The target was a helix-turn-helix domain-containing protein from Nocardia.

Target sequence: MVADVGCGPYSGELEAPTFGNLLRRLRDQRGVSRERLAFNAGVSASYITHLEKGDRGNPTREVVEALSRYLDRLMPLSSSDHRQLIDLAGLDTGEFPEVSELRAAVTTEMRRVLDMHGPNLAAYVDIRGNLLACNDSWDAAFPGATLDGNMLRWFFSSDMAARVLVNWEADVRRTVYWMRGLIGRSGNTDGFLDLLRELGEFPAFRQAWAEGGVEFAPHVWTMHLRNPATGLRRRIVAQAGRLQNAVHPGQVVMVLGLPG

Starting minibinder sequence: SLADDFREVLKEFLAFSEDDFRGLGIAPAYTFAFKAKDDDEAQELVDVIKEFYDKGWISEDIYNTLVSKLKEYYQEFKEAS

Folding the sequences together gives this model.
Amino acid sequence: MVADVGCGPYSGELEAPTFGNLLRRLRDQRGVSRERLAFNAGVSASYITHLEKGDRGNPTREVVEALSRYLDRLMPLSSSDHRQLIDLAGLDTGEFPEVSELRAAVTTEMRRVLDMHGPNLAAYVDIRGNLLACNDSWDAAFPGATLDGNMLRWFFSSDMAARVLVNWEADVRRTVYWMRGLIGRSGNTDGFLDLLRELGEFPAFRQAWAEGGVEFAPHVWTMHLRNPATGLRRRIVAQAGRLQNAVHPGQVVMVLGLPG
Amino acid sequence: SLADDFREVLKEFLAFSEDDFRGLGIAPAYTFAFKAKDDDEAQELVDVIKEFYDKGWISEDIYNTLVSKLKEYYQEFKEAS
């Protein structure tokens, strides 16, 4: 005789880490109703219900902060739960620091490391293309970029960029597709609006943007550069990485260029 | 020394995620292999990579990749000179 193994009705299922599931768990832990949570966050109870079910798009930063503030008042909200709420809401890119703050965060040691990469190209940029620091090789390879202060703007506005980039049109298209992918993942289109408005004044930018292409950040990409003084061409293999263990995690990108 | 410079570069690379480190990791191997003037200096660079691995700061995969690439590039540069 086989005993009943106790596999009655479905006893549960694994829950994905979603904003709605986390919100419901945090609310239940605090014993607060959807109605009371909604009232204190300045939204409707129906909106909270739909957020918990996953039937709505991600909440705004303002809503997440209002929810977090109220939940924290009822029972302290751990920093990891707060971070997870922000991440699951698609807000994990955070605020964009001022360029001056990012430049100030580049230490003497970081500048020395850039120099140690010489004669290869090395720079720190932010995710909006602002040049934070570079070595002498970079400055020589991209004349006027340091004065401009933004590599994307230099790309479109400088007569020198068209002379330096042998395959300028292809590089433009790849860059624009990459930007579309970055903005789509960021959850913070407001932080890019000024840049997009500025670059949108260039016909080549608008044309590439209208193509609707998206490219996710490649690990390695090839550029063909012309030396502005000699006219000699060279192939550069570029690689990039985000600094995660820093004052502004993920906001500083190191770009390295090697002969290909 | 070249090894001390290499150590400082690799220390900064510890600030990257594992995937970014793997993607960027050949750059310092290339650069410093090019700068090494002889076999002794090249071996000192390999010893720095081993130091990081022995301390548990880099994975076995990164260790093997960096050592392999550094030796490969150094041999290429040595033969070209």

All structures and binding outcomes described here were predicted by computation, and none was measured in an experiment.

## Mutant 1: F16Y

The binder substitution F16Y made the modelled interaction far weaker. In the starting design, F16 projected from a loop to lie against target residues G241, R242, L243 and M254, whereas the mutant could not be placed reliably on the target. Tyrosine adds only a hydroxyl, which suggests that this site had no room or hydrogen-bonding partner for one. The starting design remained the incumbent, the best design so far.

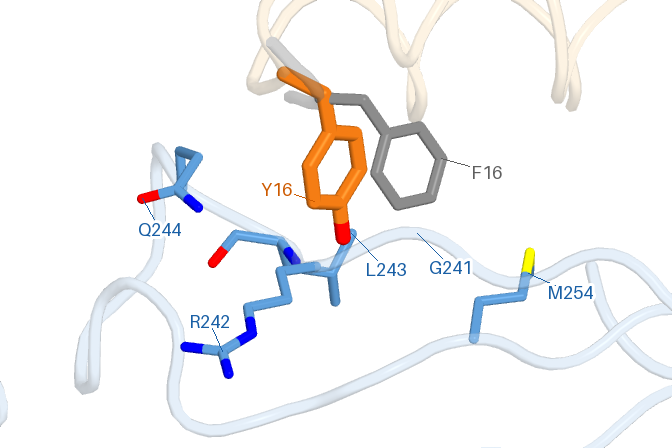
F16Y, with the mutant overlaid on the earlier pose, showing the old side chain in gray, the new one in orange and target G241, R242, L243, Q244 and M254 in blue. These views use one predicted model apiece and draw its polar contacts as dashes; the text counts only contacts that most of the models share.

## Mutant 2: F34M

Predicted affinity was higher with F34M, in the binder's second helix. The phenylalanine had made no consistent target contact, but methionine rested against target P119, perhaps because its flexible chain could reach where a rigid ring could not. Elsewhere, binder E8 gained a salt bridge to target R112 and binder D20 a hydrogen bond to target H219, while binder E12 lost its bond to target Y124. F34M was carried forward.

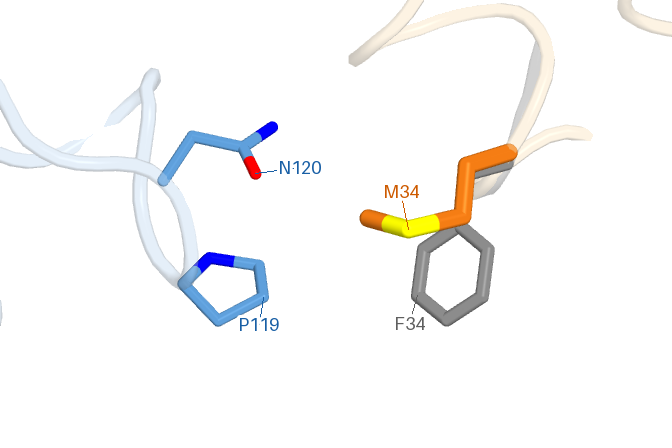
F34M beside target P119 and N120.

## Mutant 3: A15N

A15N, at the end of the first helix, was expected to enhance affinity. Alanine had formed main-chain hydrogen bonds with target loop residues Q244 and N245. Asparagine preserved these, packed against N245 and added a hydrogen bond to it, so its amide plausibly reinforced the backbone pairing. Binder E8 also came against target E109. This mutant became the incumbent.

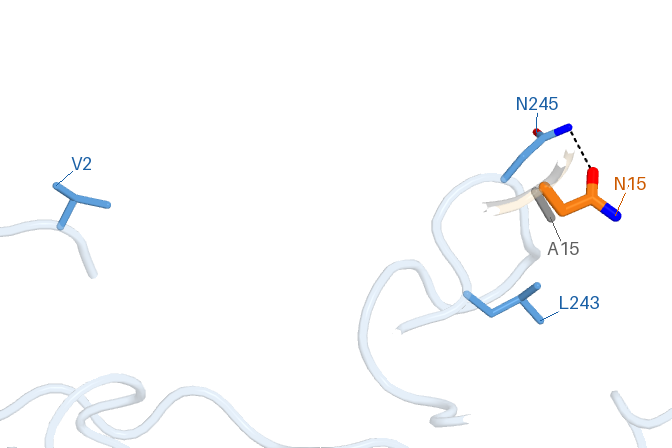
A15N with target V2, L243 and N245.

## Mutant 4: F32L

The second-helix mutant F32L scored far below the incumbent and was discarded. F32 had only grazed target M116, yet leucine left the complex without a dependable predicted arrangement. So marginal a contact does not explain the loss; the ring may instead have supported the binder's own fold.

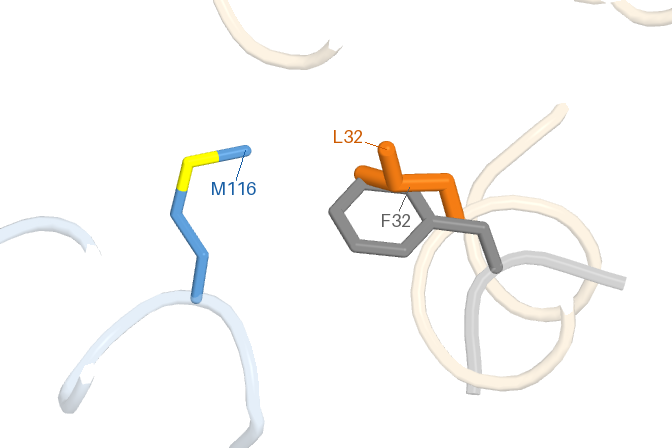
F32L near target M116.

## Mutant 5: D20Q

Predicted affinity was much lower after D20Q, also in the second helix. Aspartate had hydrogen-bonded to target H219 and the backbone of R242 while lying against G241. Glutamine retained only the G241 contact, and binder N15 lost its added bond to target N245. A new backbone bond from binder G23 to target Q239 did not compensate. The short carboxylate probably fitted a geometry that the longer, neutral amide could not, and D20 was kept.

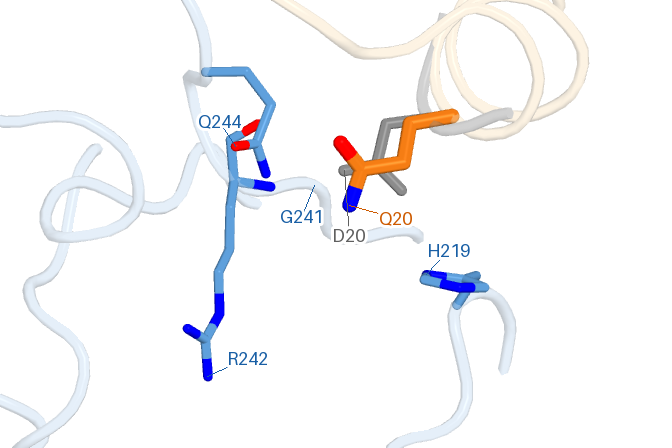
D20Q, with the previous binder overlaid on the new pose, among target H219, G241, R242 and Q244.

## Mutant 6: E72Q

E72Q left the modelled interaction essentially unchanged and was not adopted. Neither residue at this fourth-helix position made a lasting target contact, so the charge presumably mattered little. Elsewhere, the backbone of binder L24 gained a hydrogen bond to target Q239, and binder E8 ceased to pack against target E109.

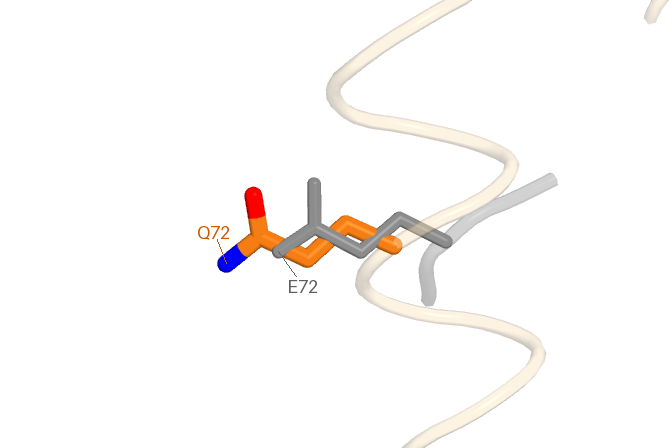
E72Q, with no target residue near enough to be shown.

## Mutant 7: P28S

With P28S, in the second helix, the modelled interaction became far stronger. Proline had rested against target H117, and serine kept that contact while adding a hydrogen bond. Binder V9, L24 and A27 gained contacts with target H117, M254 and Q239, respectively, while binder F13 parted from H117 and binder E8 from the like-charged target E109. The new bond may have contributed, as may relief of the strain that proline imposes on a helix. P28S joined F34M and A15N in the incumbent.

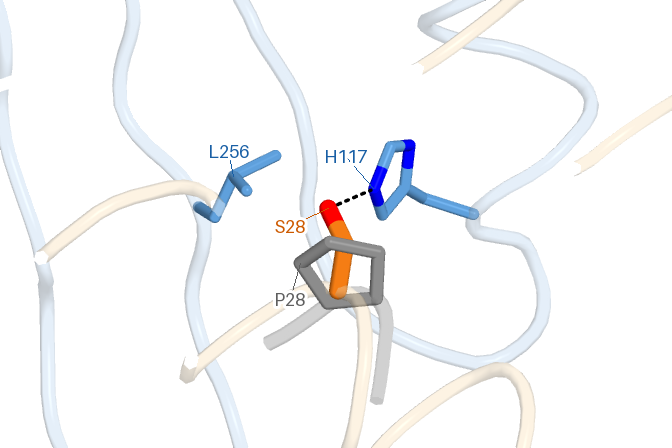
P28S alongside target H117 and L256.

## Mutant 8: F13Y

The first-helix mutant F13Y scored about level with the incumbent. Both rings lay against target M254, and tyrosine also hydrogen-bonded to target H117. Binder E12 regained its bond to target Y124, but binder L24 and S28 lost packing against target Q239 and H117, respectively. These gains and losses may have cancelled, and F13 stayed.

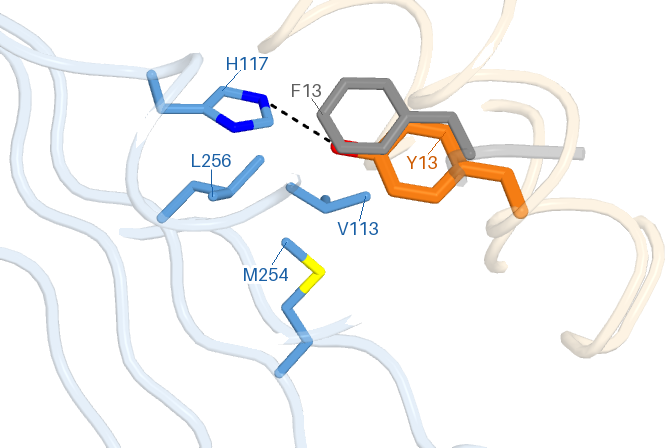
F13Y among target V113, H117, M254 and L256.

## Mutant 9: N15Q

N15Q made no appreciable difference to predicted affinity. Glutamine maintained the main-chain bonds to target Q244 and N245 and the packing on N245, but exchanged the additional hydrogen bond for contact with target L243. The longer amide apparently made an even trade, and asparagine was retained.

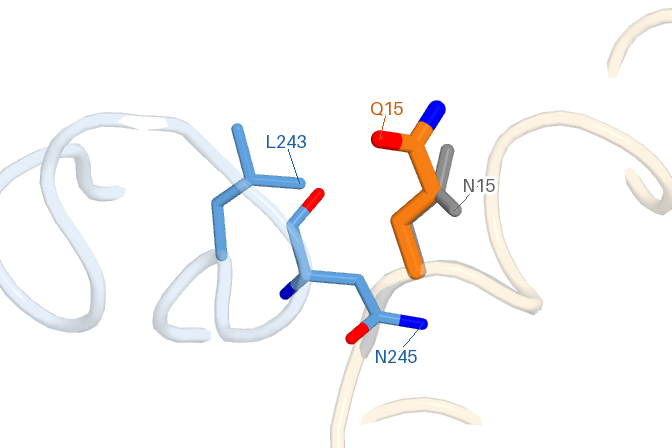
N15Q beside target L243 and N245.

## Mutant 10: D5N

Predicted affinity held steady with D5N, early in the first helix. Aspartate and asparagine both lay against target M116, suggesting that this contact did not require a negative charge. The incumbent stood.

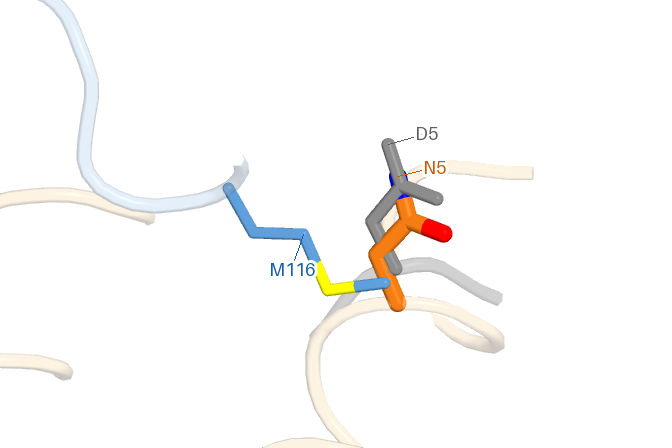
D5N next to target M116.

## Mutant 11: E8I

The first-helix substitution E8I was expected neither to enhance nor to reduce affinity. Glutamate had paired with target R112 and touched M116. Isoleucine gave up the salt bridge but packed against target E109 and M116, and binder E12 recovered its bond to target Y124. The salt bridge was probably either worth little or offset by the new contacts. E8I was not carried forward.

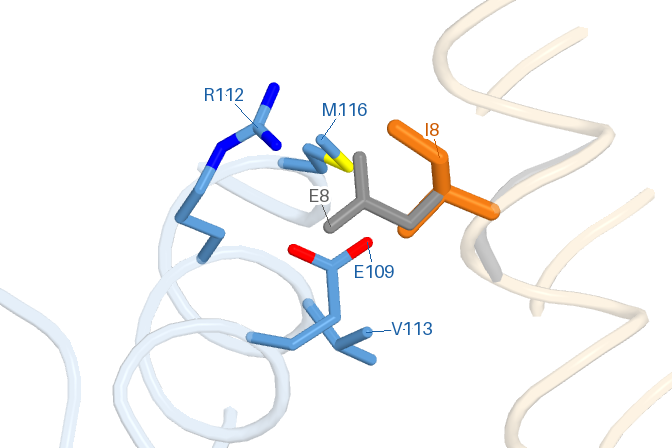
E8I, with the previous binder overlaid on the new pose, near target E109, R112, V113 and M116.

## Mutant 12: Y30V

After Y30V, in the second helix, the modelled interaction was about as strong as before. Tyrosine had spanned target strand residues L258 and P259, whereas valine reached only L258. A small hydrophobic group therefore seemed sufficient, although the incumbent kept Y30.

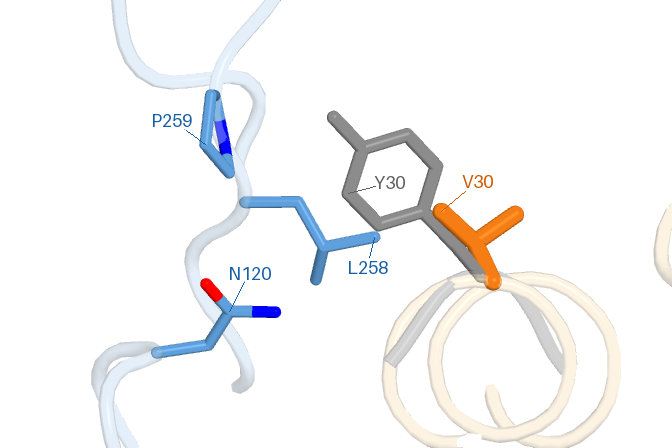
Y30V with target N120, L258 and P259.

## Mutant 13: E8R

The charge reversal E8R scored on a par with the incumbent and was set aside. Arginine kept the contact with target M116 and formed a salt bridge to target E109, but lay near target R112, the former partner of glutamate. With both charges on this target helix, attraction and repulsion may have roughly balanced.

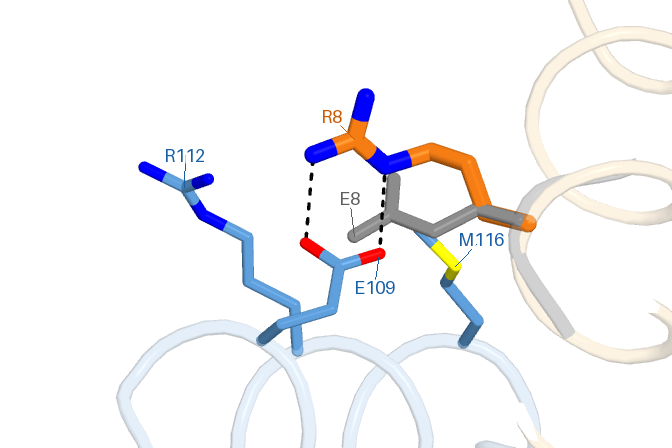
E8R facing target E109, R112 and M116.

## Mutant 14: E8D

Shortening the same side chain with E8D left predicted affinity about the same. Aspartate preserved the salt bridge to target R112, lost contact with M116 and sat near the negatively charged E109. Packing from this position on M116 thus appeared dispensable. The incumbent was unchanged.

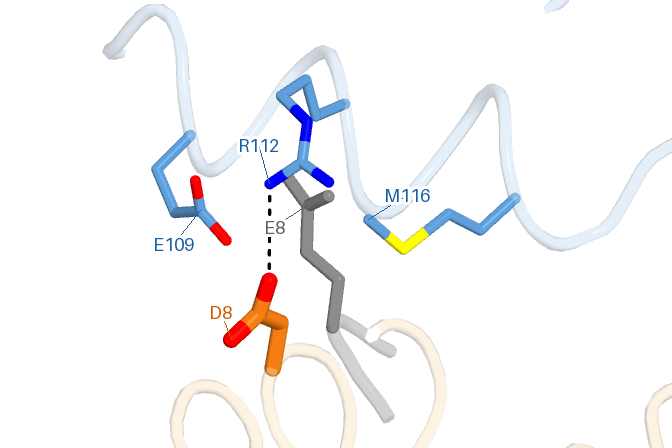
E8D beside target E109, R112 and M116.

## Mutant 15: F13L

F13L had little effect on the modelled interaction and was not retained. Leucine only brushed target M254, against which phenylalanine had packed, while binder L24 gained contact with target A240. An aromatic ring did not seem essential at position 13.

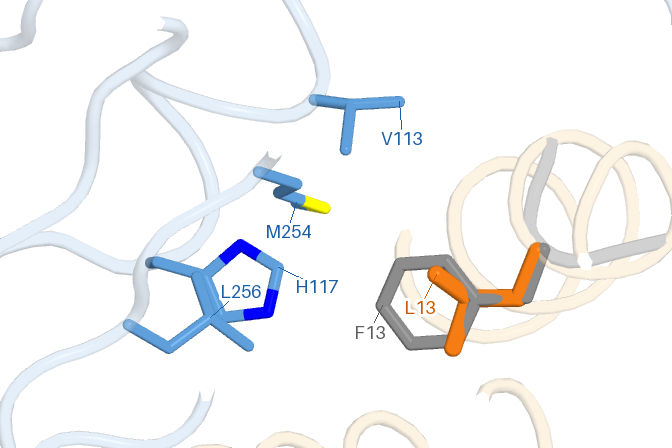
F13L amid target V113, H117, M254 and L256.

## Mutant 16: E8W

The E8W mutant scored much like the incumbent and did not replace it. Tryptophan gave up the salt bridge, spread across target E109, R112 and M116, and hydrogen-bonded to the E109 backbone. The similar results for acidic, basic, aliphatic and aromatic residues suggest that position 8 contributed little specificity.

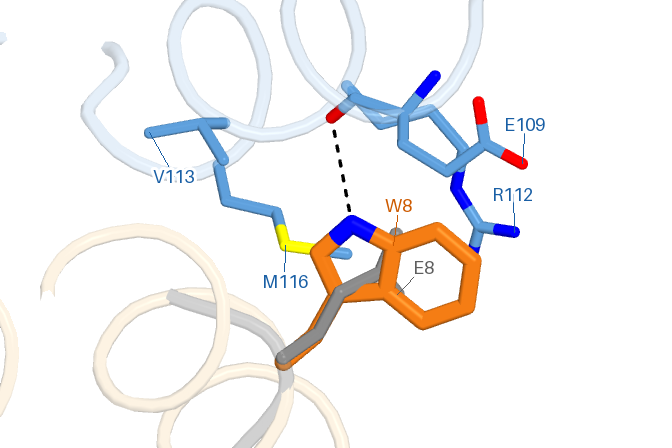
E8W with target E109, R112, V113 and M116.

## Preferences of the target

The best design overall was mutant 7, which combined A15N, P28S and F34M and had a far higher predicted affinity than the starting design.

Final sequence: SLADDFREVLKEFLNFSEDDFRGLGIASAYTFAMKAKDDDEAQELVDVIKEFYDKGWISEDIYNTLVSKLKEYYQEFKEAS

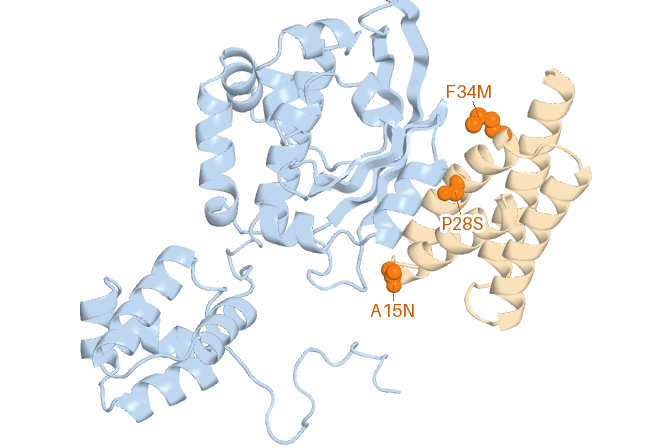
The final complex, with the target in pale blue, the binder in pale orange and the side chains introduced by A15N, P28S and F34M as orange spheres.

The predictions favored a binder with phenylalanine at position 16, against target G241 to L243 and M254, and aspartate at 20, bonded to target H219 and the R242 backbone. They also favored serine over proline at 28, beside target H117; an amide side chain at 15, along the target loop containing N245; and methionine at 34, reaching target P119. In the final model, binder V9, L24, A27, T31 and K35 supplied further contacts, but these positions were never varied.

Binder positions 5, 8, 13, 30 and 72 tolerated the substitutions tried, without benefit. The changes to avoid, according to the predictions, were adding a hydroxyl to F16, exchanging the D20 carboxylate for a longer amide, and replacing F32 with leucine, even though that ring scarcely met the target.